# Mutating an antibody Fv against a Rieske protein

The target is a Rieske (2Fe-2S) protein from Bacteroidota: MYADNLQNWNLVFNSTAELKKSLIENKTGKRQIQDKWICFLFYNEKLYAFEEMCPHQQKSLLGAQCINGDIVCPFHQYKFNLQTGCGHDLSLQTYPIKKESDRYYIQLF

The starting Fv, numbered sequentially along each chain: VH: EVKLQESGGGLVQPGGSMKLSCVASGFDSDSYIMSWVRQSPEKGLEWVAEIIYVGDESATHYAESVKGKFIISRDDSKSRLYLQMNSLRAEDTGIYYCVLRLLEFEGNIYWGQGTSVTVSS VL: DIQLTQSPAFMAASPGEKVTITCSVSSSIGSGSLHWYQQKSETSPKPWIYGTDVLDSGVPVRFSGSGSGTSYSLTISSMEAEDAATYYCQQSYNNVLTFGGGTKLEIK

Co-folded model of the target and the binder:
């Protein structure tokens, strides 16, 4: 339900060039936005965003990779669908990303 | 400023062991990847091993060519990375570089100047 | 494992010449995972181009990178003496630092 979030878009990267210098493709990095630590994954020309802490044991997903469409916890092999955040009867909070004029924005709820 | 300094290389006979060190300083992060990369005239640049740290958690990965023979670790002060190399063969000869990648934004990658390892009778 | 094959292994170029070095990848990778390093004698490799086409700080604008999928290149629009070095491509798509065999570029 996105109707109540029309103005909550935050700039994350000013360009794809900045993004490529800031992130290793298919390896999760993090940045603090509005007092939240957000993990970012650039994979197959798309930027994905999700909460840092794995819901399984509240371990950081920093350094996690996409394997077969899933974000894989680097320390405990828990998997969450990259699109939905769902896995193992748990849910990882994901965030919408949009790209406009080579700039990347995140919508926080 | 980030600084990486390798040491511990030298001459060793086939079948011998050697322990390399890398002292890392000049950064304030608990989330990074440290790697060993070696270089030889025959094979060029070759990734050997890495250790990923995120806070108190760590994970190691090894190239298939050294799995079971090399052990990557870090001391308790978190400033010194080690590579224990066992059962050395002539093909392990090369310059060994310590490489640091930070996982918090900036995408920075840092290389040391290398330490030379020669495996020869 | 993803294998990287560079071509040519060695070349020489006169000042002002255009230089193109290629890197072929054994399976398709994302363009953000192909990188280039420059190495001069007696020094460690230096990051040069990130993610196919983003120059590292201080890299002259005569350098450029391009490519996608399995075929990538590094181009120098006008060769200068300081560009003599060995260039390596490197991929990070599958969680390792896999390198090409290198291209040694000399000035004539």
């Amino acid at each position: 339900m996105y109707a109540d979030n029309l103005q909550n878009w935050n700039l994350v990267f000013n360009s794809t060039a900045e993004l490529k210098k800031s992130l290793i493709e298919n390896k999760t990095g993090k940045r603090q936005i509005q007092d939240k630590w957000i993990c970012f994954l650039f994979y197959n020309e798309k930027l994905y965003a999700f909460e840092e802490m794995c819901p399984h044991q509240q371990k950081s997903l920093l350094g996690a990779q996409c394997i077969n469409g899933d974000i894989v916890c680097p320390f405990h092999q828990y998997k969450f669908n990259l699109q939905t955040g769902c896995g193992h009867d748990l849910s990882l909070q994901t965030y919408p990303i949009k790209k406009e004029s080579d700039r990347y924005y995140i919508q926080l709820f | 400023e980030v600084k990486l300094q390798e040491s511990g290389g030298g001459l060793v006979q086939p079948g011998g062991s050697m322990k390399l060190s890398c002292v890392a300083s000049g950064f304030d992060s608990d989330s990074y990847i440290m790697s060993w990369v070696r270089q030889s005239p025959e094979k060029g640049l070759e990734w050997v091993a890495e250790i990923i740290y995120v806070g108190d958690e760590s994970a190691t990965h090894y190239a298939e060519s050294v799995k079971g023979k090399f052990i990557i670790s870090r001391d308790d002060s978190k400033s010194r990375l080690y590579l224990q190399m066992n059962s050395l063969r002539a093909e392990d000869t090369g310059i060994y570089y310590c490489v640091l990648r930070l996982l918090e934004f900036e995408g920075n990658i840092y290389w040391g100047q290398g330490t030379s390892v020669t495996v020869s009778s | 494992d993803i294998q990287l094959t560079q071509s040519p292994a060695f070349m020489a170029a006169s000042p002002g010449e255009k230089v193109t070095i290629t890197c072929s990848v054994s399976s398709s990778i994302g363009s953000g995972s192909l990188h280039w390093y420059q190495q001069k004698s007696e020094t460690s490799p230096k990051p040069w181009i990130y993610g196919t086409d983003v120059l590292d700080s201080g890299v002259p604008v005569r350098f450029s990178g391009s490519g996608s999928g399995t075929s990538y290149s590094l181009t120098i629009s006008s060769m200068e003496a300081e560009d003599a070095a060995t260039y390596y491509c490197q991929q990070s798509y599958n969680n390792v630092l896999t390198f090409g065999g290198g291209t040694k570029l000399e000035i004539k």

All structures and binding effects here, however believable, are computed rather than measured.

## Design 1: VH Glu106→Gly

Q: Which way does predicted affinity move with VH Glu106→Gly?

A: Upward, making this the running best. In CDR-H3, the glutamate only grazes target Lys21 and Ser22, and glycine grazes Ser22 alone. These contacts do not explain the gain, though glycine's flexible backbone may help the loop settle.

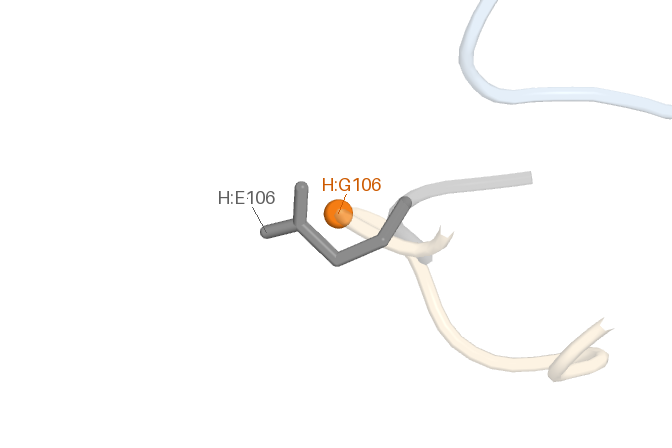
VH Glu106→Gly, with the old side chain gray and the new orange; target residues, blue in these close-ups, are too distant to appear. In every panel, a dashed line is a polar contact in that particular model; the text follows the consensus of the predictions, so the two can differ.

## Design 2: VH Arg101→Tyr and VL Gly30→Asn

Q: Should VH Arg101→Tyr with VL Gly30→Asn be avoided?

A: No, the pair boosts predicted binding and joins the running best. In CDR-H3, tyrosine keeps arginine's packing against target Ile24 and adds a hydrogen bond to its backbone. In CDR-L1, where glycine merely brushes target Glu25, asparagine hydrogen-bonds to it and rests against both it and Asn44.

Elsewhere, VL Ser33 loses a backbone hydrogen bond to target Glu25, and VL Asp56 a salt bridge to target Lys21. The new contacts seem to outweigh these losses, but this design cannot divide the credit.

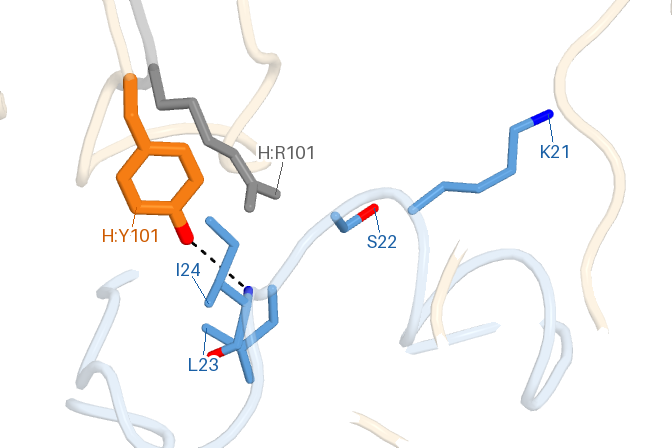
VH Arg101→Tyr beside target Lys21, Ser22, Leu23 and Ile24.

## Design 3: VH Ile33→Phe and VL Tyr93→Met

Q: What do VH Ile33→Phe and VL Tyr93→Met do to predicted binding?

A: They leave it about unchanged, and neither is kept. The larger phenylalanine in CDR-H1 retains contact with target Lys27 and also reaches Gly63. Methionine in CDR-L3 trades tyrosine's hydrogen bond to target Tyr43 for packing, and makes a backbone hydrogen bond to target Asn26. VL Asn30 also meets target Tyr43, while VL Asn95 loses its bond to target Lys27. Gains and losses may cancel.

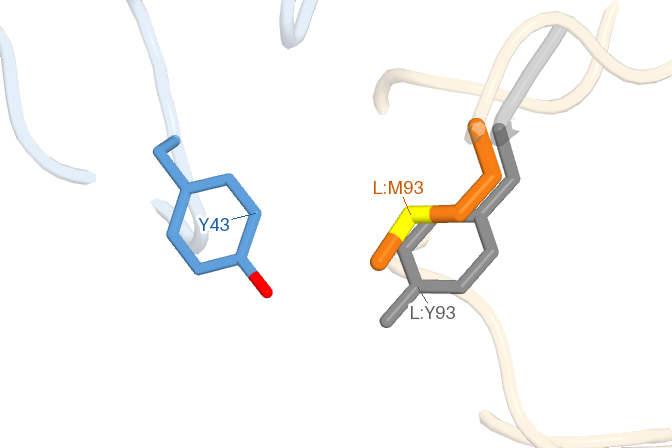
VL Tyr93→Met beside target Tyr43.

## Design 4: VH Ser31→Asp

Q: Where does VH Ser31→Asp take the modelled affinity?

A: Nowhere much, so the running best stands. This CDR-H1 serine only skims target Leu62, whereas aspartate leans on it and forms a salt bridge with target Lys30. The cost of stripping water from the charges may offset their attraction.

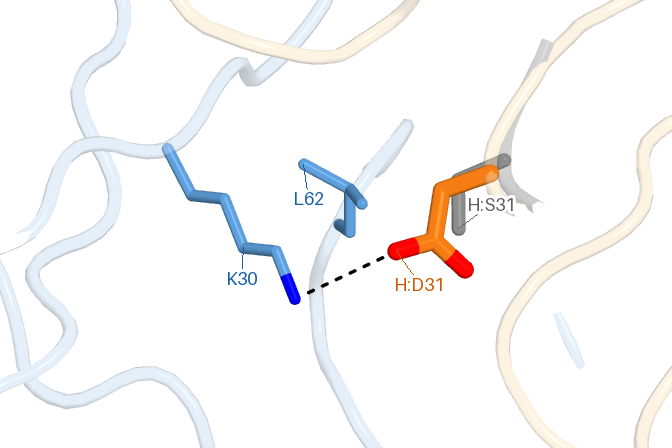
VH Ser31→Asp with target Lys30 and Leu62.

## Design 5: VL Asn95→Leu

Q: Is VL Asn95→Leu a mutation to avoid?

A: Not necessarily; it is predicted to be neutral, and is not kept. The CDR-L3 asparagine hydrogen-bonds to target Lys27 and Gln65. Leucine's nonpolar side chain cannot, and only brushes Gln65. Those bonds apparently contribute little, perhaps because water serves as well.

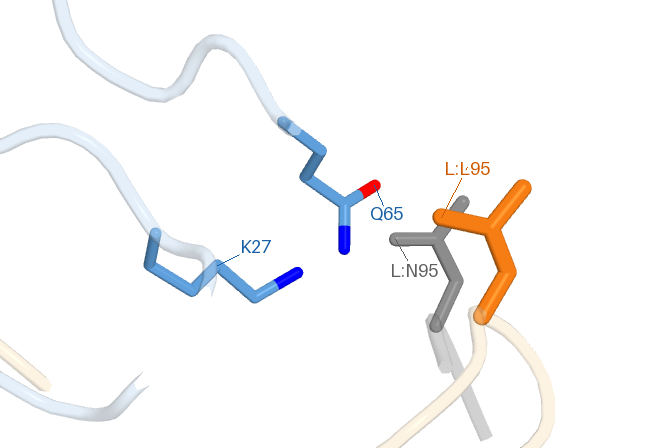
VL Asn95→Leu near target Lys27 and Gln65.

## Design 6: VL Tyr50→Ile

Q: How does VL Tyr50→Ile affect predicted binding?

A: It enhances it, giving a new running best. This framework position faces a target helix. Tyrosine lies against target Lys21, whereas isoleucine meets both Lys20 and Lys21. A compact, branched side chain may fit the lysines' hydrocarbon stems better than a ring does.

Packing also appears between VH Leu103 and target Gly63, and from VL Asn30 and VL Tyr93 to target Tyr43, suggesting that the whole Fv sits more snugly.

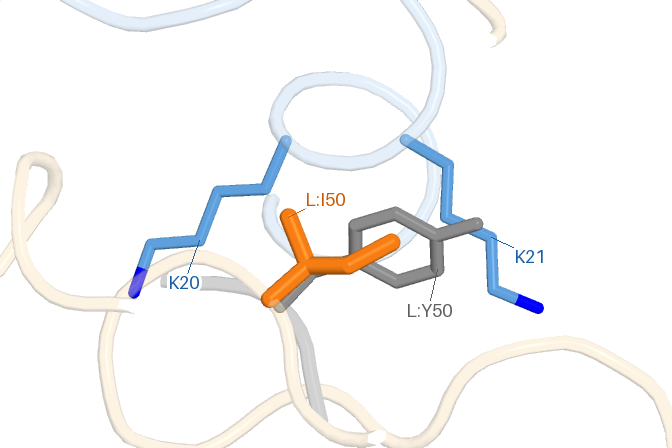
VL Tyr50→Ile with target Lys20 and Lys21.

## Design 7: VH Ser31→Asp and VL Asn95→Leu

Q: Which way does predicted affinity go with VH Ser31→Asp and VL Asn95→Leu together?

A: It stays put, and both are set aside. Aspartate again replaces a faint touch on target Leu62 with packing and a salt bridge to Lys30. VL Asn95 now only grazes target Gln65, as does leucine. VL Ser33 gains a hydrogen bond to target Glu25, yet two individually neutral mutations remain neutral together.

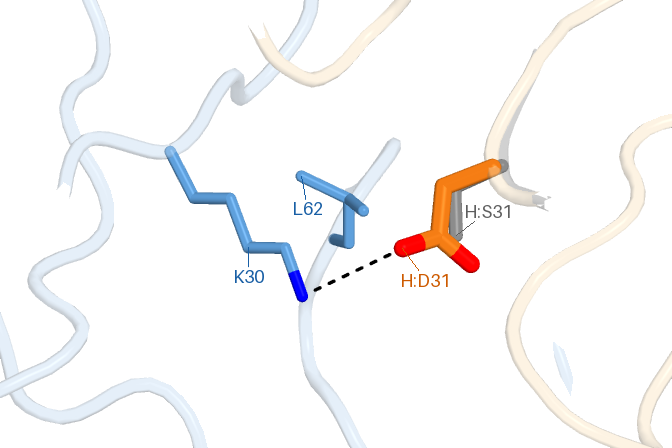
VH Ser31→Asp near target Lys30 and Leu62.

## Design 8: VL Asn95→Leu

Q: Should VL Asn95→Leu alone be avoided in the current running best?

A: Not necessarily; computed binding holds level, and asparagine stays. Either side chain makes only glancing contact with target Gln65, so there seems little to lose. The bond from VL Ser33 to target Glu25 appears again, without evident benefit.

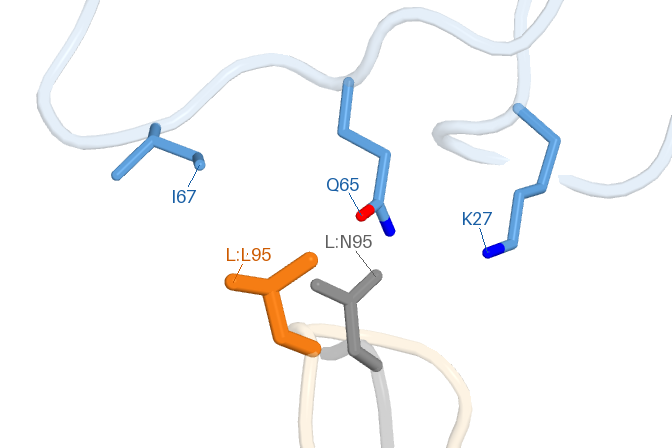
VL Asn95→Leu with target Lys27, Gln65 and Ile67.

## Design 9: VL Gly32→Asp

Q: What does VL Gly32→Asp do to modelled binding?

A: It impairs it, so glycine stays. The CDR-L1 glycine makes a backbone hydrogen bond to target Glu25. Aspartate gives this up, instead pressing against target Glu25 and Phe42 and forming a salt bridge with Lys20. It also brings its negative charge close to target Glu45.

VL Ser33 gains a bond to target Glu25, but VL Asn30 loses its packing with target Tyr43 and Asn44, as does VH Leu103 with target Gly63. Repulsion and crowding probably outweigh the salt bridge.

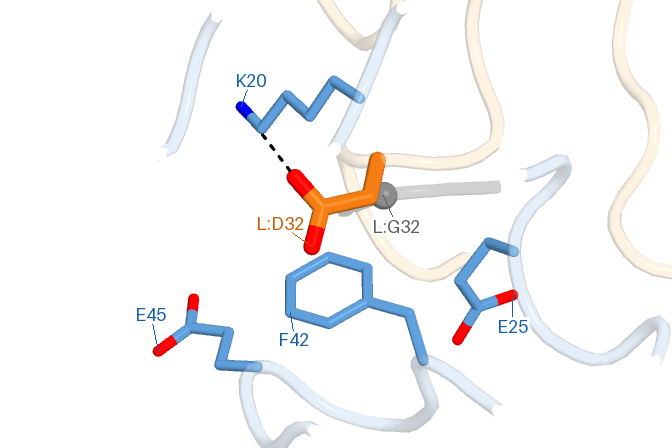
VL Gly32→Asp among target Lys20, Glu25, Phe42 and Glu45.

## Design 10: VH Asn108→Gln

Q: In which direction does VH Asn108→Gln shift the expected affinity?

A: Neither; the running best is unchanged. The CDR-H3 asparagine scarcely reaches target Lys21, and the longer glutamine finds no lasting contact. This position appears peripheral.

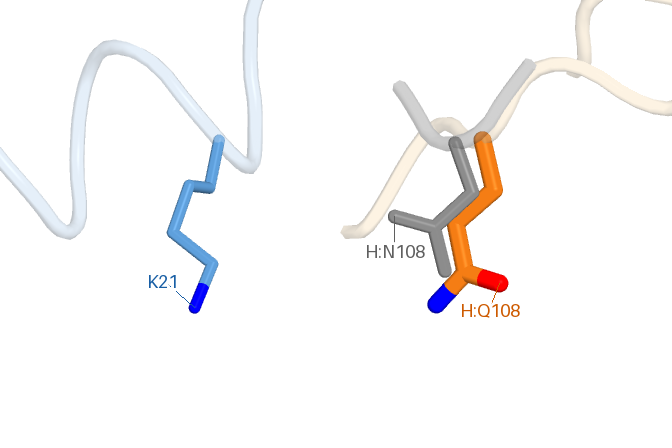
VH Asn108→Gln near target Lys21.

## Design 11: VH Glu104→Val

Q: Should we steer clear of VH Glu104→Val?

A: Not necessarily; the prediction is neutral, and glutamate is retained. In CDR-H3, it lies along target Lys30, a strand residue, and forms a salt bridge with it. Valine loses the bridge but keeps the packing and adds target Trp37. Hydrophobic contact may make up for the lost charge pair.

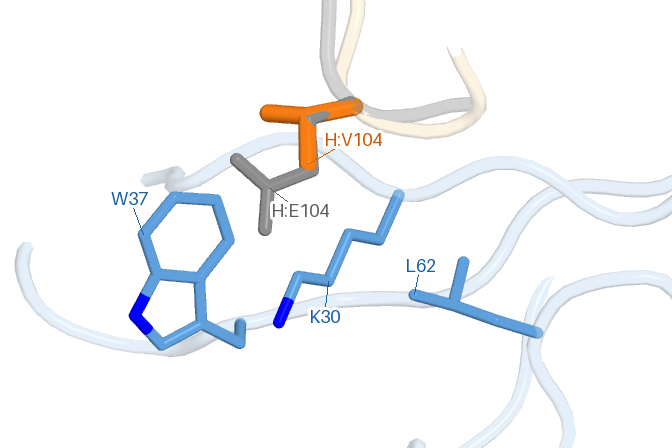
VH Glu104→Val with target Lys30, Trp37 and Leu62.

## Design 12: VL Ser31→Tyr and VL Ser33→His

Q: What do VL Ser31→Tyr and VL Ser33→His do to predicted binding?

A: They impair it severely, and both are dropped. The two CDR-L1 serines lightly touch target Glu25, with VL Ser31 also brushing target Glu45. After mutation the complex cannot be placed reliably, so the new contacts are unknown. Two rings may be too bulky here, but neither can be blamed individually.

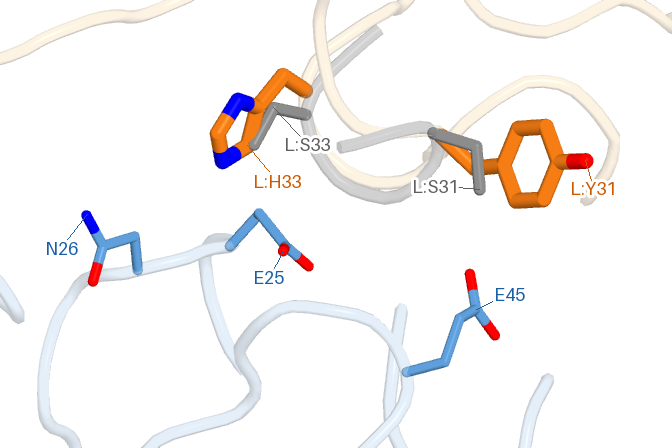
VL Ser31→Tyr and VL Ser33→His near target Glu25, Asn26 and Glu45.

## Design 13: VL Asn30→Gly

Q: Which way does predicted affinity move with VL Asn30→Gly?

A: Sharply downward, so asparagine stays. It hydrogen-bonds to target Glu25 and nestles against Glu25, Tyr43 and Asn44, while glycine only skims Glu25 and Asn44. This reversal isolates one mutation from Design 2 and shows that the running best relies on it, probably because a neutral amide can fill the space and bond to the acid. The separate contribution of VH Tyr101 remains unknown.

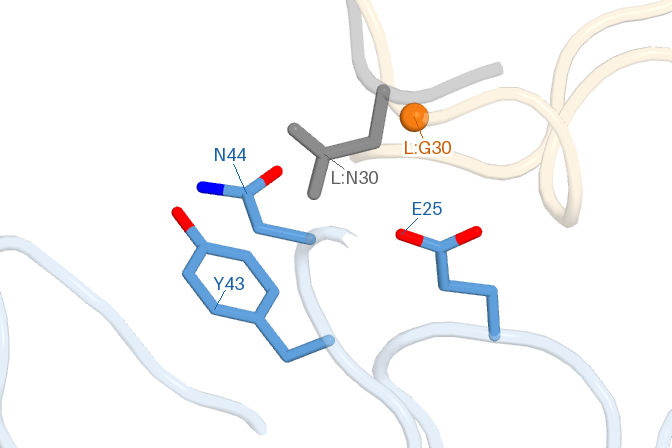
VL Asn30→Gly with target Glu25, Tyr43 and Asn44.

## Design 14: VH Ser31→Asp

Q: Should VH Ser31→Asp alone be avoided in the current running best?

A: Not necessarily; it is predicted to be neutral, and is not adopted. Where serine grazes target Leu62, aspartate again adds packing and the salt bridge to Lys30. However, VH Leu103 loses its packing with target Gly63, and VL Tyr93 with target Tyr43, which may offset any gain.

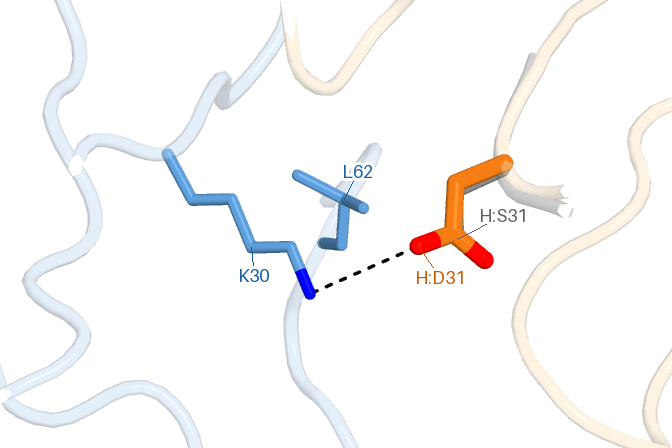
VH Ser31→Asp beside target Lys30 and Leu62.

## Design 15: VH Glu57→Asp

Q: How does VH Glu57→Asp affect computed binding?

A: It leaves it much the same, and glutamate remains. The shorter acid in CDR-H2 preserves the salt bridge to target Lys59 and the contact with Phe75, losing only the packing along Lys59. Either length seems adequate.

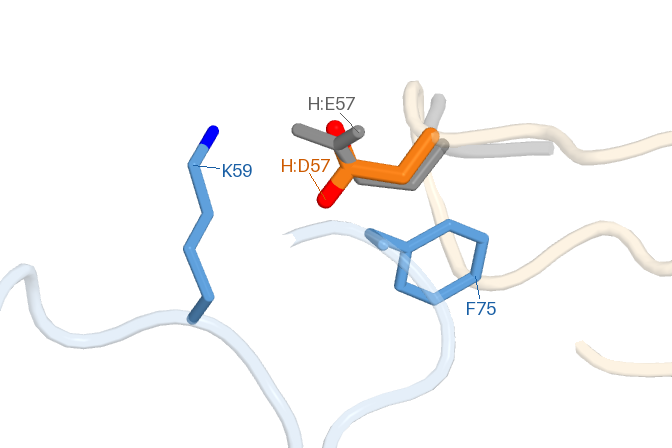
VH Glu57→Asp with target Lys59 and Phe75.

## Design 16: VH Ser31→Gly

Q: Where does predicted affinity go with VH Ser31→Gly?

A: It stays put, as does the running best. Glycine, like serine, only brushes target Leu62. Neighboring VH Asp30 gains packing and a salt bridge with target Lys30, while VH Leu103 loses its backbone hydrogen bond to that lysine. With serine, aspartate and glycine faring alike, VH position 31 seems tolerant.

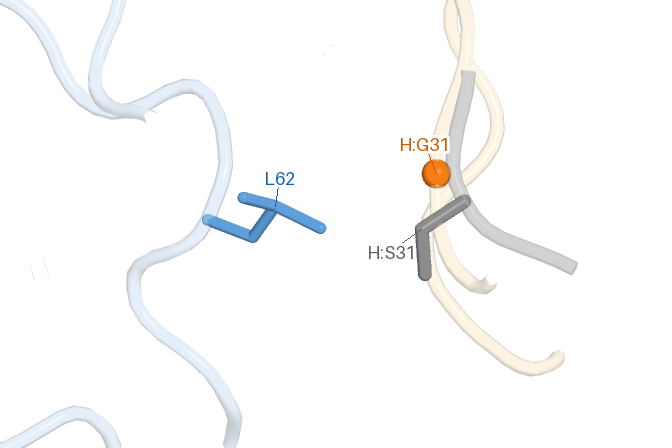
VH Ser31→Gly near target Leu62.

## Design 17: VH Ser31→Asp and VL Asn94→Asp

Q: Should VH Ser31→Asp with VL Asn94→Asp be avoided?

A: Not necessarily; modelled binding is about the same, and neither is kept. VH Asp31 again improves on serine's faint contact with target Leu62 and bridges to Lys30, while VH Leu103 loses its packing with target Gly63. In CDR-L3, asparagine grazes target Gln65 and aspartate holds no stable contact, so its charge appears to go unused.

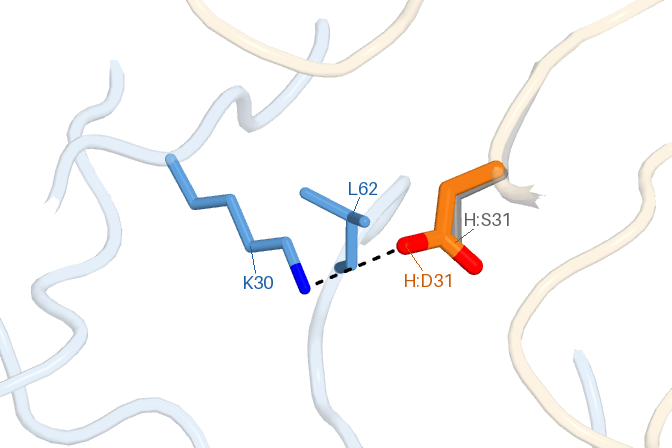
VH Ser31→Asp alongside target Lys30 and Leu62.

## The overall best and what the target favors

Design 6 is the overall best, carrying VH Arg101→Tyr, VH Glu106→Gly, VL Gly30→Asn and VL Tyr50→Ile. It is predicted to bind far better than the starting Fv, with a confidently modelled interface.

Its sequence: VH: EVKLQESGGGLVQPGGSMKLSCVASGFDSDSYIMSWVRQSPEKGLEWVAEIIYVGDESATHYAESVKGKFIISRDDSKSRLYLQMNSLRAEDTGIYYCVLYLLEFGGNIYWGQGTSVTVSS VL: DIQLTQSPAFMAASPGEKVTITCSVSSSINSGSLHWYQQKSETSPKPWIIGTDVLDSGVPVRFSGSGSGTSYSLTISSMEAEDAATYYCQQSYNNVLTFGGGTKLEIK

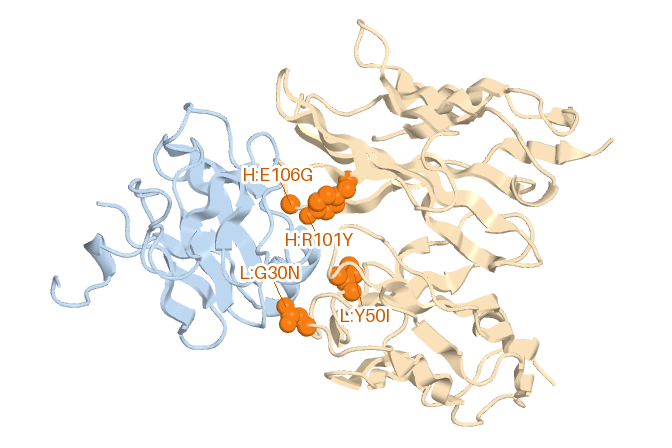
The whole final complex, with the target pale blue, the binder pale orange and the side chains that differ from the start as orange spheres.

The predictions favor a close, uncharged fit around target Glu25. VL position 30 does much better with asparagine's hydrogen-bonding amide than with glycine, while VL Gly32 bonds through its backbone. Nearby, VL Tyr93 engages target Asn26 and Tyr43.

Along the target helix, they favor branched, nonpolar isoleucine at VL position 50. It shares target Lys20 and Lys21 with VL Val54, while VL Gly51 and VL Asp53 make polar contacts with Lys20.

In CDR-H3, glycine is preferred to glutamate at VH position 106. VH Tyr101 and VH Gly107 bond to the backbone of target Ile24 and Ser22 respectively, though neither is tested alone. VH position 104 accepts an acid or valine against target Lys30, and VH position 57 accepts either acid against target Lys59. VH Ile33, Val54, Ala59 and Leu103 supply nonpolar contact across target Lys27, Leu62, Gly63 and Phe75.

The mutations tried at VH positions 31 and 108 and VL positions 94 and 95 bring no predicted gain, even when they add a salt bridge. What the predictions warn against lies in CDR-L1: removing the VL Asn30 side chain, placing an acid at VL position 32 beside target Glu45, or putting bulky rings at VL positions 31 and 33 together.